Designing a nanobody against a dirigent protein from Providencia sneebia

The target is a dirigent protein from Providencia sneebia, possibly just one domain of it. The site covers several strands and a neighboring helix.

Target sequence: MKDPSSVIFMDLKAYSTKIVGDGEEMKICGLVNAKNSYGAYAGSRMFISHVTITGYRIETGFIAISSSNEEDKAILEMCNN

Starting nanobody: QVQLVESGGGLVQSGDSLRLSCTASGRISDLFNIGWYRQAPGKRRELVADITLGTMINYADSVKGRFTISRDNTKDTVYLQMNSLKPEDTAVYYCNATTKKEWSRYWGKGTQVTVSS

A model of the two together, with the target as the first chain:
């Protein structure tokens, strides 16, 4: 990502999926929009991430960002389940 | 519970290739994300490559063009083909996965890759 200040995150939702000991496993879903190489926003794409919260620490696991309408739909289905 | 077992590490020379394998105790089609991380001495563990939903592939910038991640559902195995190895690739390589059903992360024990000049 060439210009992090150009990235817009929207409609963030967090789902607690599991609590083990003092850790909480979370599914983070939302939309991301970033400027293309021409400096214009190309539209929003779904993303999904895994986060673990232990006490005051936040550990981000994978982050997956859609690049197509088909991937948007697949991520949305996982976010709603 | 998912167990992940890495194999294929070893000592090689700069420019050589290695292929790492990560075999899951269950079906890899039940995993949402599976991939490879590495940790060199004194450094943070970093993502190398992963596959999400079986088709969405990401690579660290430092390995693009040299490493290829792939999967074989019939063997429940994910591979990391590492070409043009450099001393900077020296690290313990770990397999990591997140399950679809429970959204839980699991780590393998790791396999050492050492690249000598």
């Amino acid at each position: 990502m060439k210009d992090p200040s150009s990235v817009i995150f929207m409609d963030l939702k967090a789902y607690s999926t599991k609590i083990v000991g003092d850790g909480e496993e979370m599914k983070i879903c939302g939309l991301v929009n970033a400027k293309n190489s021409y400096g214009a926003y190309a539209g929003s794409r779904m993303f999904i991430s895994h986060v673990t919260i232990t006490g005051y620490r936040i550990e981000t696991g994978f982050i997956a960002i859609s690049s197509s309408n088909e991937e948007d739909k697949a991520i949305l289905e996982m976010c709603n389940n | 519970q998912v167990q992940l077992v890495e194999s294929g590490g070893g000592l090689v020379q700069s420019g050589d290739s290695l292929r790492l394998s990560c075999t899951a105790s269950g079906r890899i089609s039940d995993l949402f994300n599976i991939g490879w991380y590495r940790q060199a001495p004194g450094k943070r563990r970093e993502l190398v490559a992963d596959i999400t939903l079986g088709t969405m592939i990401n690579y660290a910038d430092s390995v693009k063009g040299r490493f290829t991640i792939s999967r074989d559902n019939t063997k429940d195995t994910v591979y990391l083909q590492m070409n043009s190895l450099k001393p900077e690739d020296t690290a313990v390589y770990y397999c990591n996965a997140t399950t679809k059903k429970e959204w839980s992360r699991y780590w393998g024990k790791g396999t050492q890759v050492t690249v000598s000049s």

Numbering runs sequentially along each chain and follows no antibody scheme. The structures and binding effects described here may be plausible, but all are computed and none is measured. Each candidate carries substitutions in the nanobody and is compared with the reference, the best design up to that point.

1. The first candidate puts phenylalanine in place of Trp103 and leucine in place of Arg105, both in CDR3. Trp103 lies against the target's Thr17, Lys27, Ile48, His50, Phe62 and Met78 and hydrogen-bonds to the backbone of Met26, while Arg105 rests on His50. Predicted affinity is higher, and this becomes the reference. Phe103 gives up tryptophan's hydrogen bonds but keeps its packing partners and adds target Ser49. Leu105 still meets His50, and its backbone bonds to target Glu25. A smaller ring may seat better here, though either substitution could be responsible.

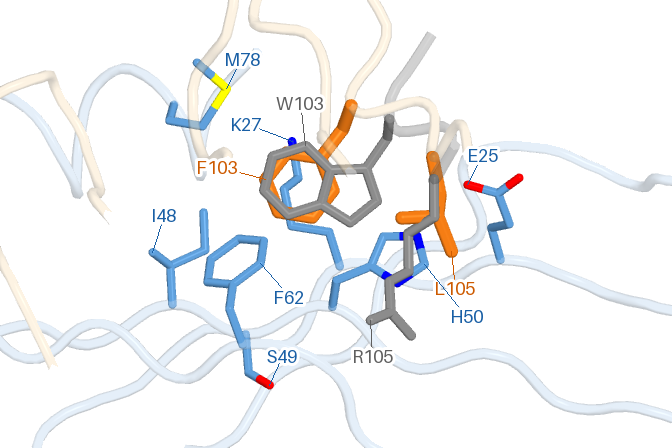
Phenylalanine in place of Trp103 and leucine in place of Arg105 near target Glu25, Ile48, His50 and Phe62, with old side chains gray, new ones orange and target residues blue. Throughout, dashed lines are the polar contacts of just the one model drawn; a bond that most other predictions lack is treated as absent in the text.

2. Isoleucine goes in place of Thr52, and valine in place of both Thr98 and Ser104. The threonines touch target Ala64 and Phe62 respectively, and Ser104 grazes Lys18 and Glu25. The candidate ranks lower. Ile52 still reaches only Ala64, Val98 adds target His50, and Val104 leans on Lys18. Losing a hydroxyl beside charged residues may be the cost.

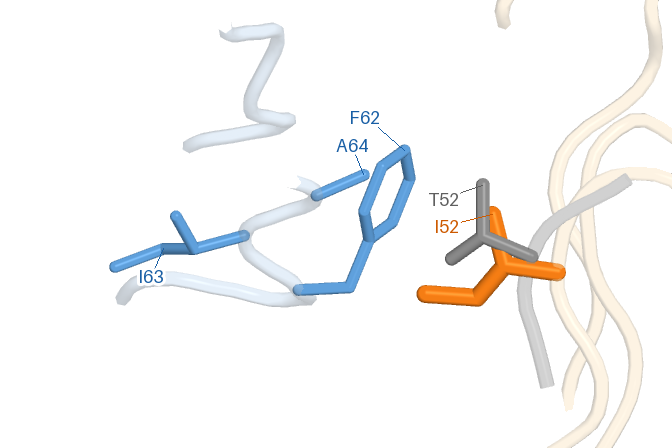
Isoleucine in place of Thr52, with target Phe62, Ile63 and Ala64.

3. Next come alanine in place of Asn33, which rests on target Phe62, and proline in place of Tyr106, which brushes target Lys18. The pair is expected to hurt badly. No reliable binding pose emerges, so contacts cannot explain it, but proline could distort the end of CDR3.

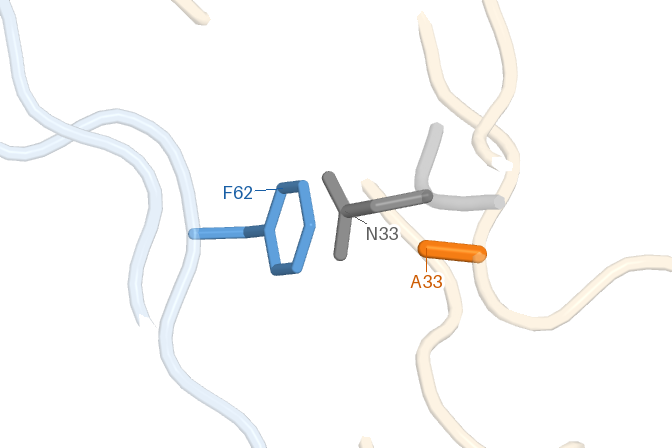
Alanine in place of Asn33, beside target Phe62.

4. Leucine is tried in place of both Thr52, next to target Ala64, and Phe103, which sits among target Thr17, Lys27, Ile48, Ser49, His50, Phe62 and Met78. Predicted affinity is far lower, and the complex cannot be modelled with confidence. Leucine may be a poor stand-in for a flat ring at 103.

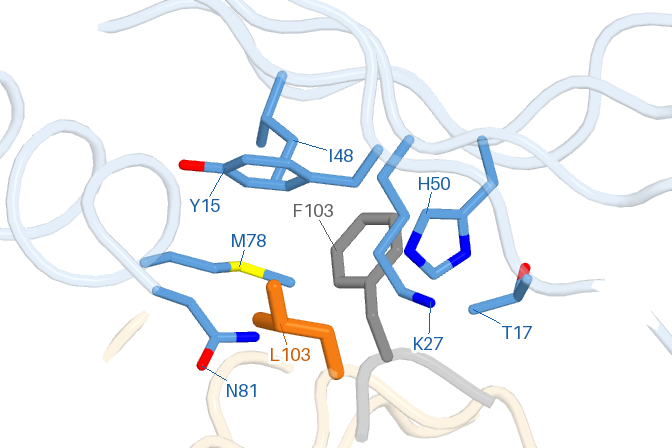
Leucine in place of Phe103, among target Thr17, Lys27, Ile48, His50 and Met78.

5. This candidate has tryptophan in place of Asn33, against target Phe62, and arginine in place of Met56, against target Ala64, Ile65 and Glu71. It is predicted to bind much more weakly, with no dependable pose. Tryptophan may crowd Phe62, and arginine brings charge to a partly nonpolar patch.

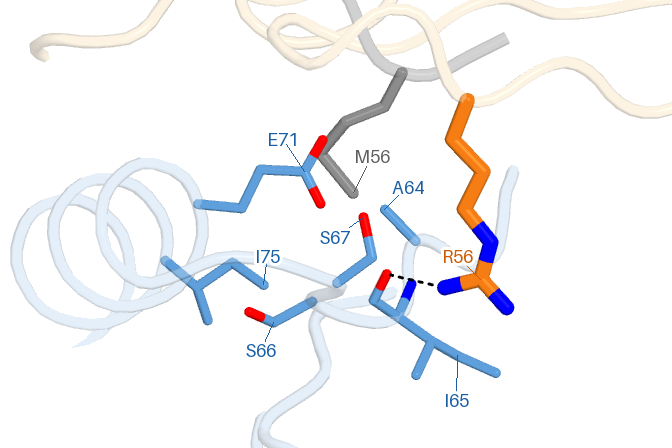
Arginine in place of Met56, near target Ala64, Ile65, Glu71 and Ile75.

6. Here lysine stands in place of Thr55, which skims target Glu71, and proline in place of Leu105, which touches target His50 and bonds through its backbone to Glu25. The result ranks far lower. Lys55 finds no lasting partner, and the nanobody's Met56 loses target Ile65. Pro105 contacts Glu25 and His50, but the hydrogen bond is gone, probably because proline has no backbone NH to donate.

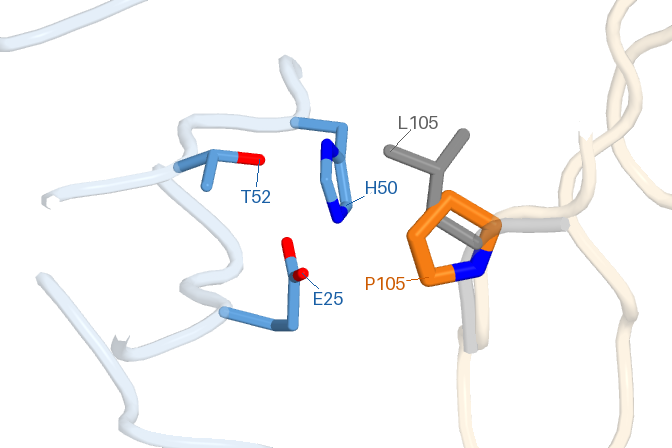
Proline in place of Leu105, with target Glu25, His50 and Thr52.

7. The substitutions are tyrosine in place of Asp50, at the edge of target Phe62, and aspartate in place of Phe103, in its pocket around target Ile48 and Met78. They are expected to reduce affinity sharply, and the nanobody's placement becomes uncertain. Burying a carboxylate where a ring sat is a likely penalty.

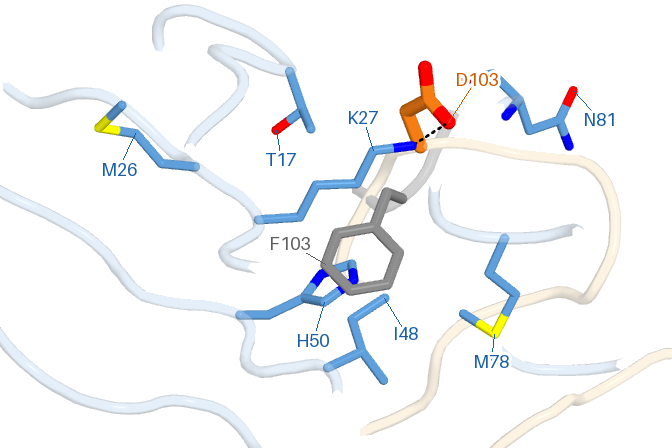
Aspartate in place of Phe103, near target Lys27, Ile48, His50 and Met78.

8. Valine in place of Phe103 is paired with phenylalanine in place of Leu105. Both old residues touch target His50, with Phe103 also reaching Ile48 and Met78. Predicted affinity is much lower, and no trustworthy pose is found. Valine is probably too short for the pocket, and a ring farther along the loop does not appear to compensate.

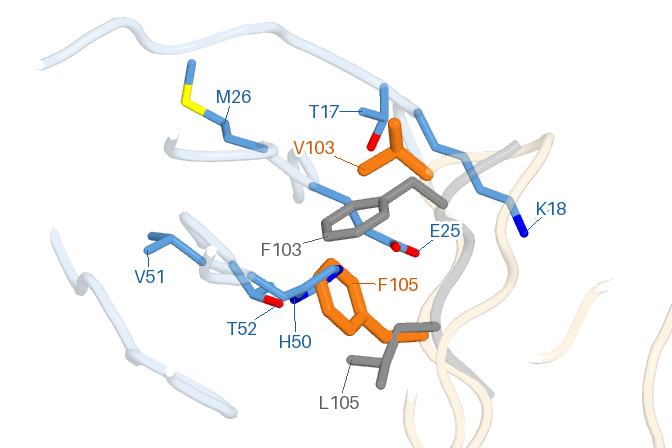
Valine in place of Phe103 and phenylalanine in place of Leu105, laid onto the earlier design's pose near target Thr17, Glu25 and His50.

9. Methionine goes in place of Asn33, on target Phe62, and aspartate in place of Tyr106, just within reach of target Lys18. This ranks far lower and yields no convincing complex. Crowding at 33 or loss of the ring at 106 could each account for it.

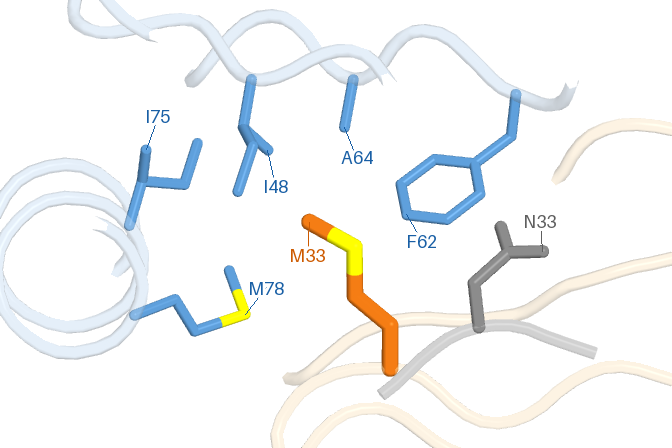
Methionine in place of Asn33, with target Ile48, Phe62, Ala64 and Met78.

10. Now histidine appears in place of Thr55, at the fringe of target Glu71, and asparagine in place of Phe103, against target Ile48, His50 and Met78. The substitutions are expected to hurt greatly, leaving the pose unresolved. Even without a charge, a small polar side chain seems ill suited to the pocket at 103.

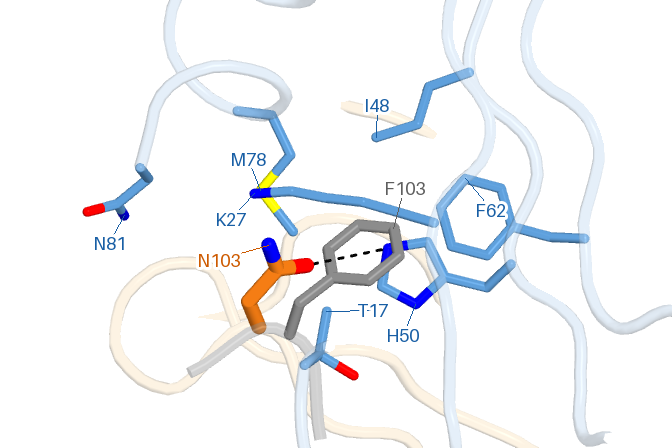
Asparagine in place of Phe103, among target Thr17, Ile48, His50, Phe62 and Met78.

11. This one uses isoleucine in place of Leu53, which meets Ala74 on the target helix, and serine in place of Thr98, which meets target Phe62. It is predicted to bind far more weakly. Ile53 keeps Ala74 and the backbone of the nanobody's Lys100 gains a bond to target Asn81, but Ser98 hardly reaches Phe62. The missing methyl group may matter, although the contacts change little for so large a drop.

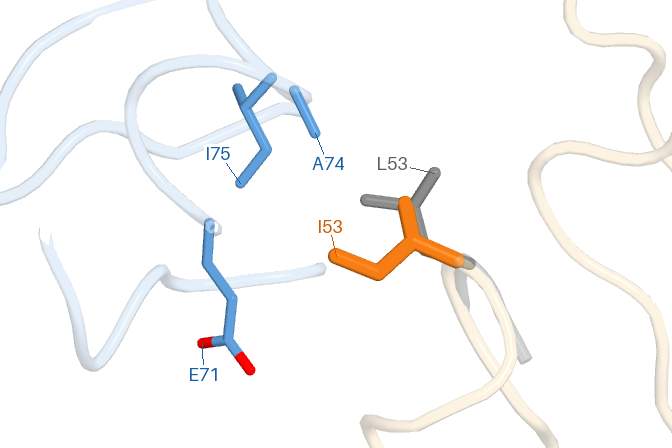
Isoleucine in place of Leu53, facing target Glu71, Ala74 and Ile75.

12. Valine in place of Asn33 comes with serine in place of Thr55 and glycine in place of Glu102. Asn33 rests on target Phe62, while the others only graze target Glu71 and Thr17 respectively. Predicted affinity is far lower, with no credible pose to inspect. Branching at 33 or a looser CDR3 might be responsible.

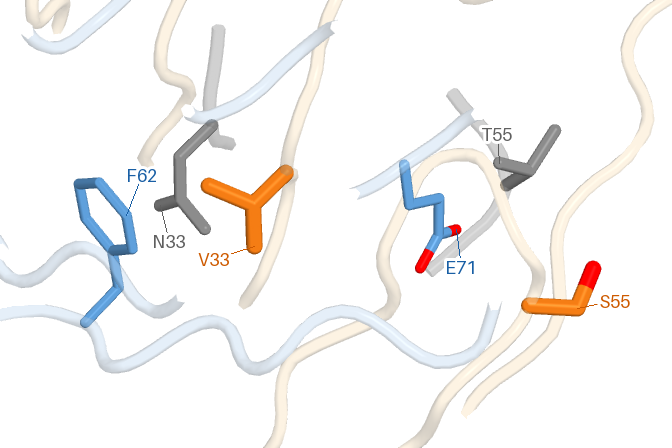
Valine in place of Asn33 and serine in place of Thr55, with target Phe62 and Glu71.

13. The candidate carries leucine in place of Phe32, asparagine in place of Asp50 and tryptophan in place of Tyr106. Phe32 spans target Ile48, Phe62 and Met78, whereas Asp50 brushes Phe62 and Tyr106 brushes Lys18. It ranks lower. Leu32 misses Ile48, the nanobody's Phe103 loses Met78, and Asn50 and Trp106 stay peripheral. New hydrogen bonds to the backbone of target Gly61 apparently do not offset the thinner hydrophobic packing.

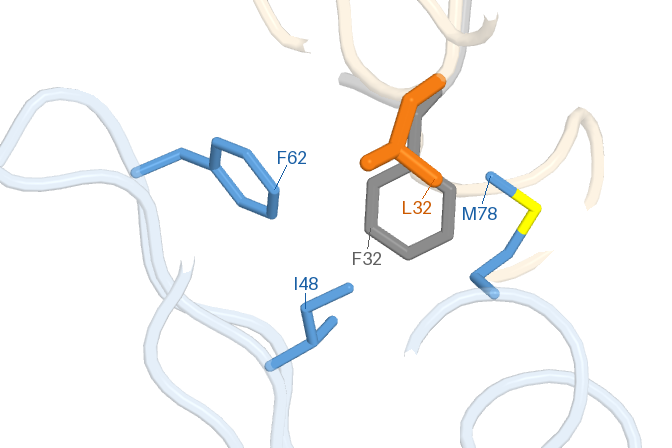
Leucine in place of Phe32, with target Ile48, Phe62 and Met78.

14. Glycine in place of Asn33 joins isoleucine in place of Thr52 and valine in place of Thr98. Asn33 and Thr98 touch target Phe62, and Thr52 touches Ala64. The combination is expected to enhance affinity and becomes the reference, retaining Phe103 and Leu105. Gly33 leaves Phe62 almost untouched, while Ile52 now spans Phe62, Ile63 and Ala64, and Val98 meets His50 and Phe62. The nanobody's Asp50 closes on Phe62, its Leu53 gains target Met78, and its Met56 trades Ala64 and Ile65 for Ile75. Glycine plausibly makes room for CDR2 to approach. Candidate 2 also has Ile52 and Val98, so the difference lies in having Gly33, keeping Ser104, or both.

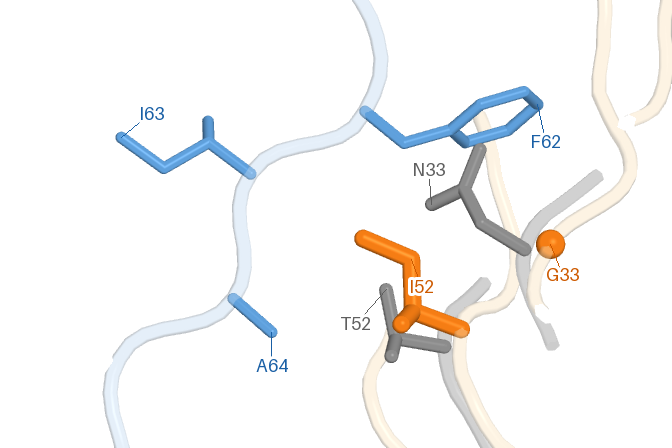
Isoleucine in place of Thr52 and glycine in place of Asn33, with target Phe62, Ile63 and Ala64.

15. Tyrosine is tried in place of Phe32, phenylalanine in place of Asn96 and histidine in place of Ser104. Phe32 and Asn96 both contact target Phe62, and Ser104 lies loosely by Lys18 and Glu25. Predicted affinity is much lower. Tyr32 and Phe96 keep the old partners and His104 meets target Thr17 and Lys18, but the pose shifts. The salt bridge from the nanobody's Arg45 to target Glu59 breaks, and CDR2 loses contacts with Phe62 and Ile63. The added bulk probably pushes the nanobody out of position.

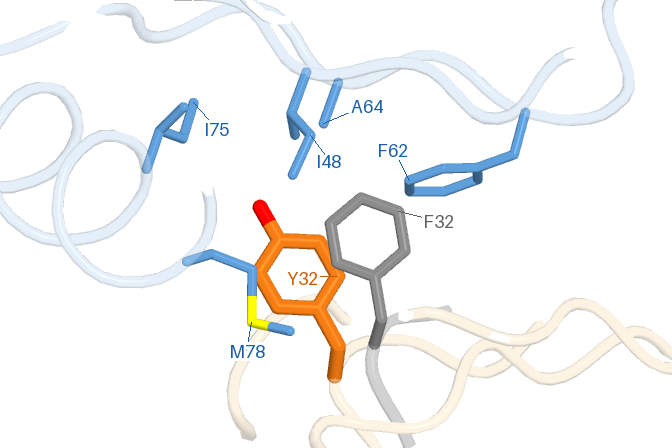
Tyrosine in place of Phe32, near target Ile48, Phe62, Ile75 and Met78.

16. Alanine goes in place of Phe32, which covers target Ile48, Phe62 and Met78, and arginine in place of Ile34, which skims Phe62. The pair is expected to reduce affinity greatly. Ala32 retains only a faint touch on Met78, Arg34 adds nothing, and the salt bridge to target Glu59 disappears. Removing the ring likely leaves a gap, and arginine may also disturb the nanobody's fold.

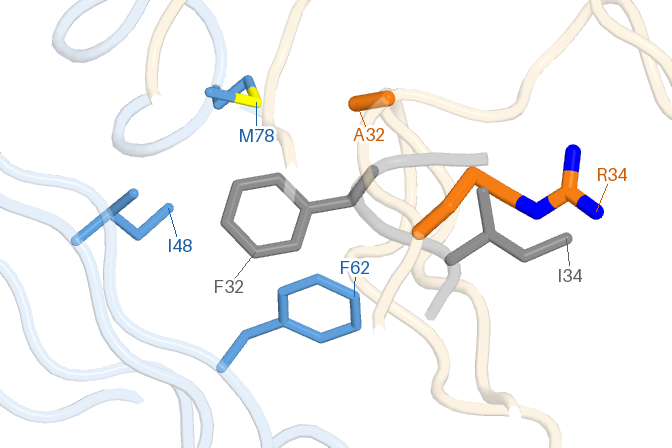
Alanine in place of Phe32 and arginine in place of Ile34, with target Ile48, Phe62 and Met78.

17. Glutamate in place of Asp50, on target Phe62, accompanies tyrosine in place of Phe103, which fills its pocket and bonds through its backbone to target Thr17. This ranks lower. Glu50 keeps Phe62, and Tyr103 holds the pocket, adding target Met26 and hydrogen bonds to the backbone of Ser49 and His50 while losing the bond to Thr17. Burying the hydroxyl may cost more than those bonds return, or the longer acid may fit poorly.

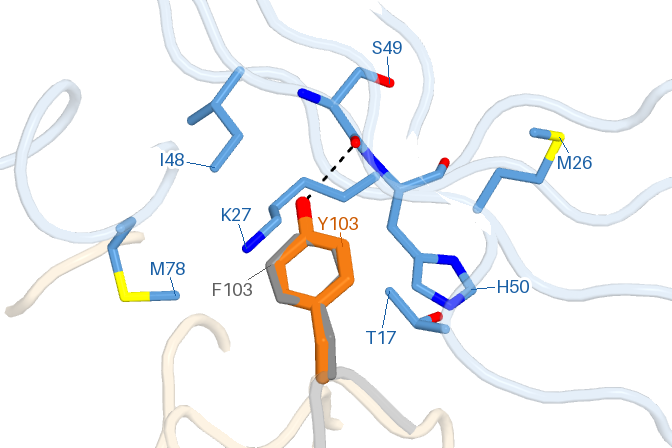
Tyrosine in place of Phe103, with target Thr17, Met26, Ile48, Ser49 and His50.

18. In CDR1, lysine stands in place of Phe32, on target Ile48, Phe62 and Met78, and isoleucine in place of Gly33, which scarcely meets Phe62. The candidate is predicted to bind far more weakly and settles into no reliable pose. A charge on this nonpolar patch and renewed bulk beside Phe62 are both plausible causes.

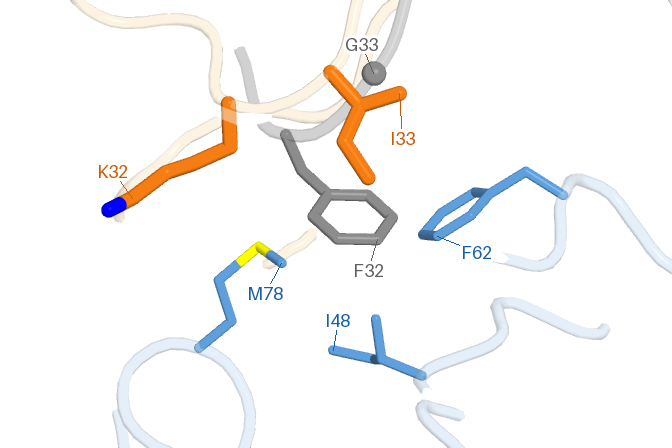
Lysine in place of Phe32 and isoleucine in place of Gly33, with target Ile48, Phe62 and Met78.

19. Phenylalanine goes in place of Leu31, which has no stable target contact, and asparagine returns in place of Gly33, at the margin of target Phe62. This is expected to hurt severely. Phe31 finds no steady partner either. Asn33 regains Phe62, while the nanobody's Asp50 loses it and Ile52 loses both Phe62 and Ile63. That suggests a side chain at 33 obstructs CDR2, though Phe31 may contribute.

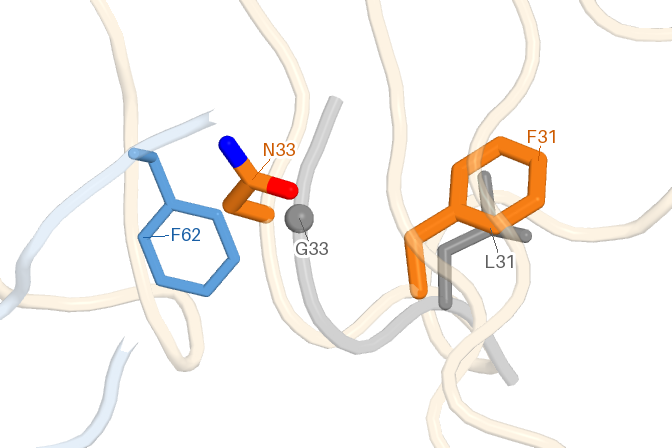
Asparagine in place of Gly33 and phenylalanine in place of Leu31, with target Phe62.

The best design overall is candidate 14, which differs from the start by Gly33, Ile52, Val98, Phe103 and Leu105. It ranks far higher than the starting nanobody, and its predicted interface is moderately confident.

Final sequence: QVQLVESGGGLVQSGDSLRLSCTASGRISDLFGIGWYRQAPGKRRELVADIILGTMINYADSVKGRFTISRDNTKDTVYLQMNSLKPEDTAVYYCNAVTKKEFSLYWGKGTQVTVSS

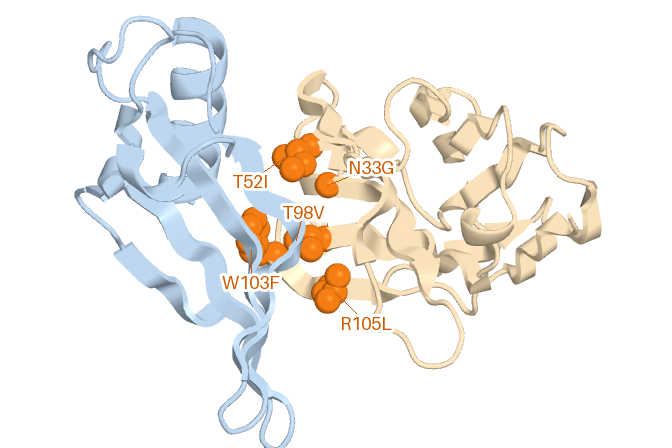
The final complex, with the target pale blue, the nanobody pale orange and side chains that differ from the start as orange spheres.

The predictions favor a nanobody that closely covers the target's hydrophobic Ile48, Phe62 and Met78. Phenylalanine is preferred at nanobody positions 32 and 103, the latter also lying against target Thr17, Lys27 and His50. Around target Phe62, the favored arrangement is glycine at 33, compact hydrophobes at 52 and 98, and the original Asp50 and Asn96. The nanobody's Leu53 and Met56 cover the target helix. Its polar anchors are the Arg45 salt bridge to target Glu59 and backbone bonds from 103 to Thr17 and from 105 to Glu25.

Since every candidate combines substitutions, the warnings are inferences. The predictions argue against non-aromatic or charged residues at 32 and 103, side chains at 33, proline at 105 or 106, and extra bulk at 96 or 104. They also give no reason to trade close nonpolar packing for additional hydrogen bonds.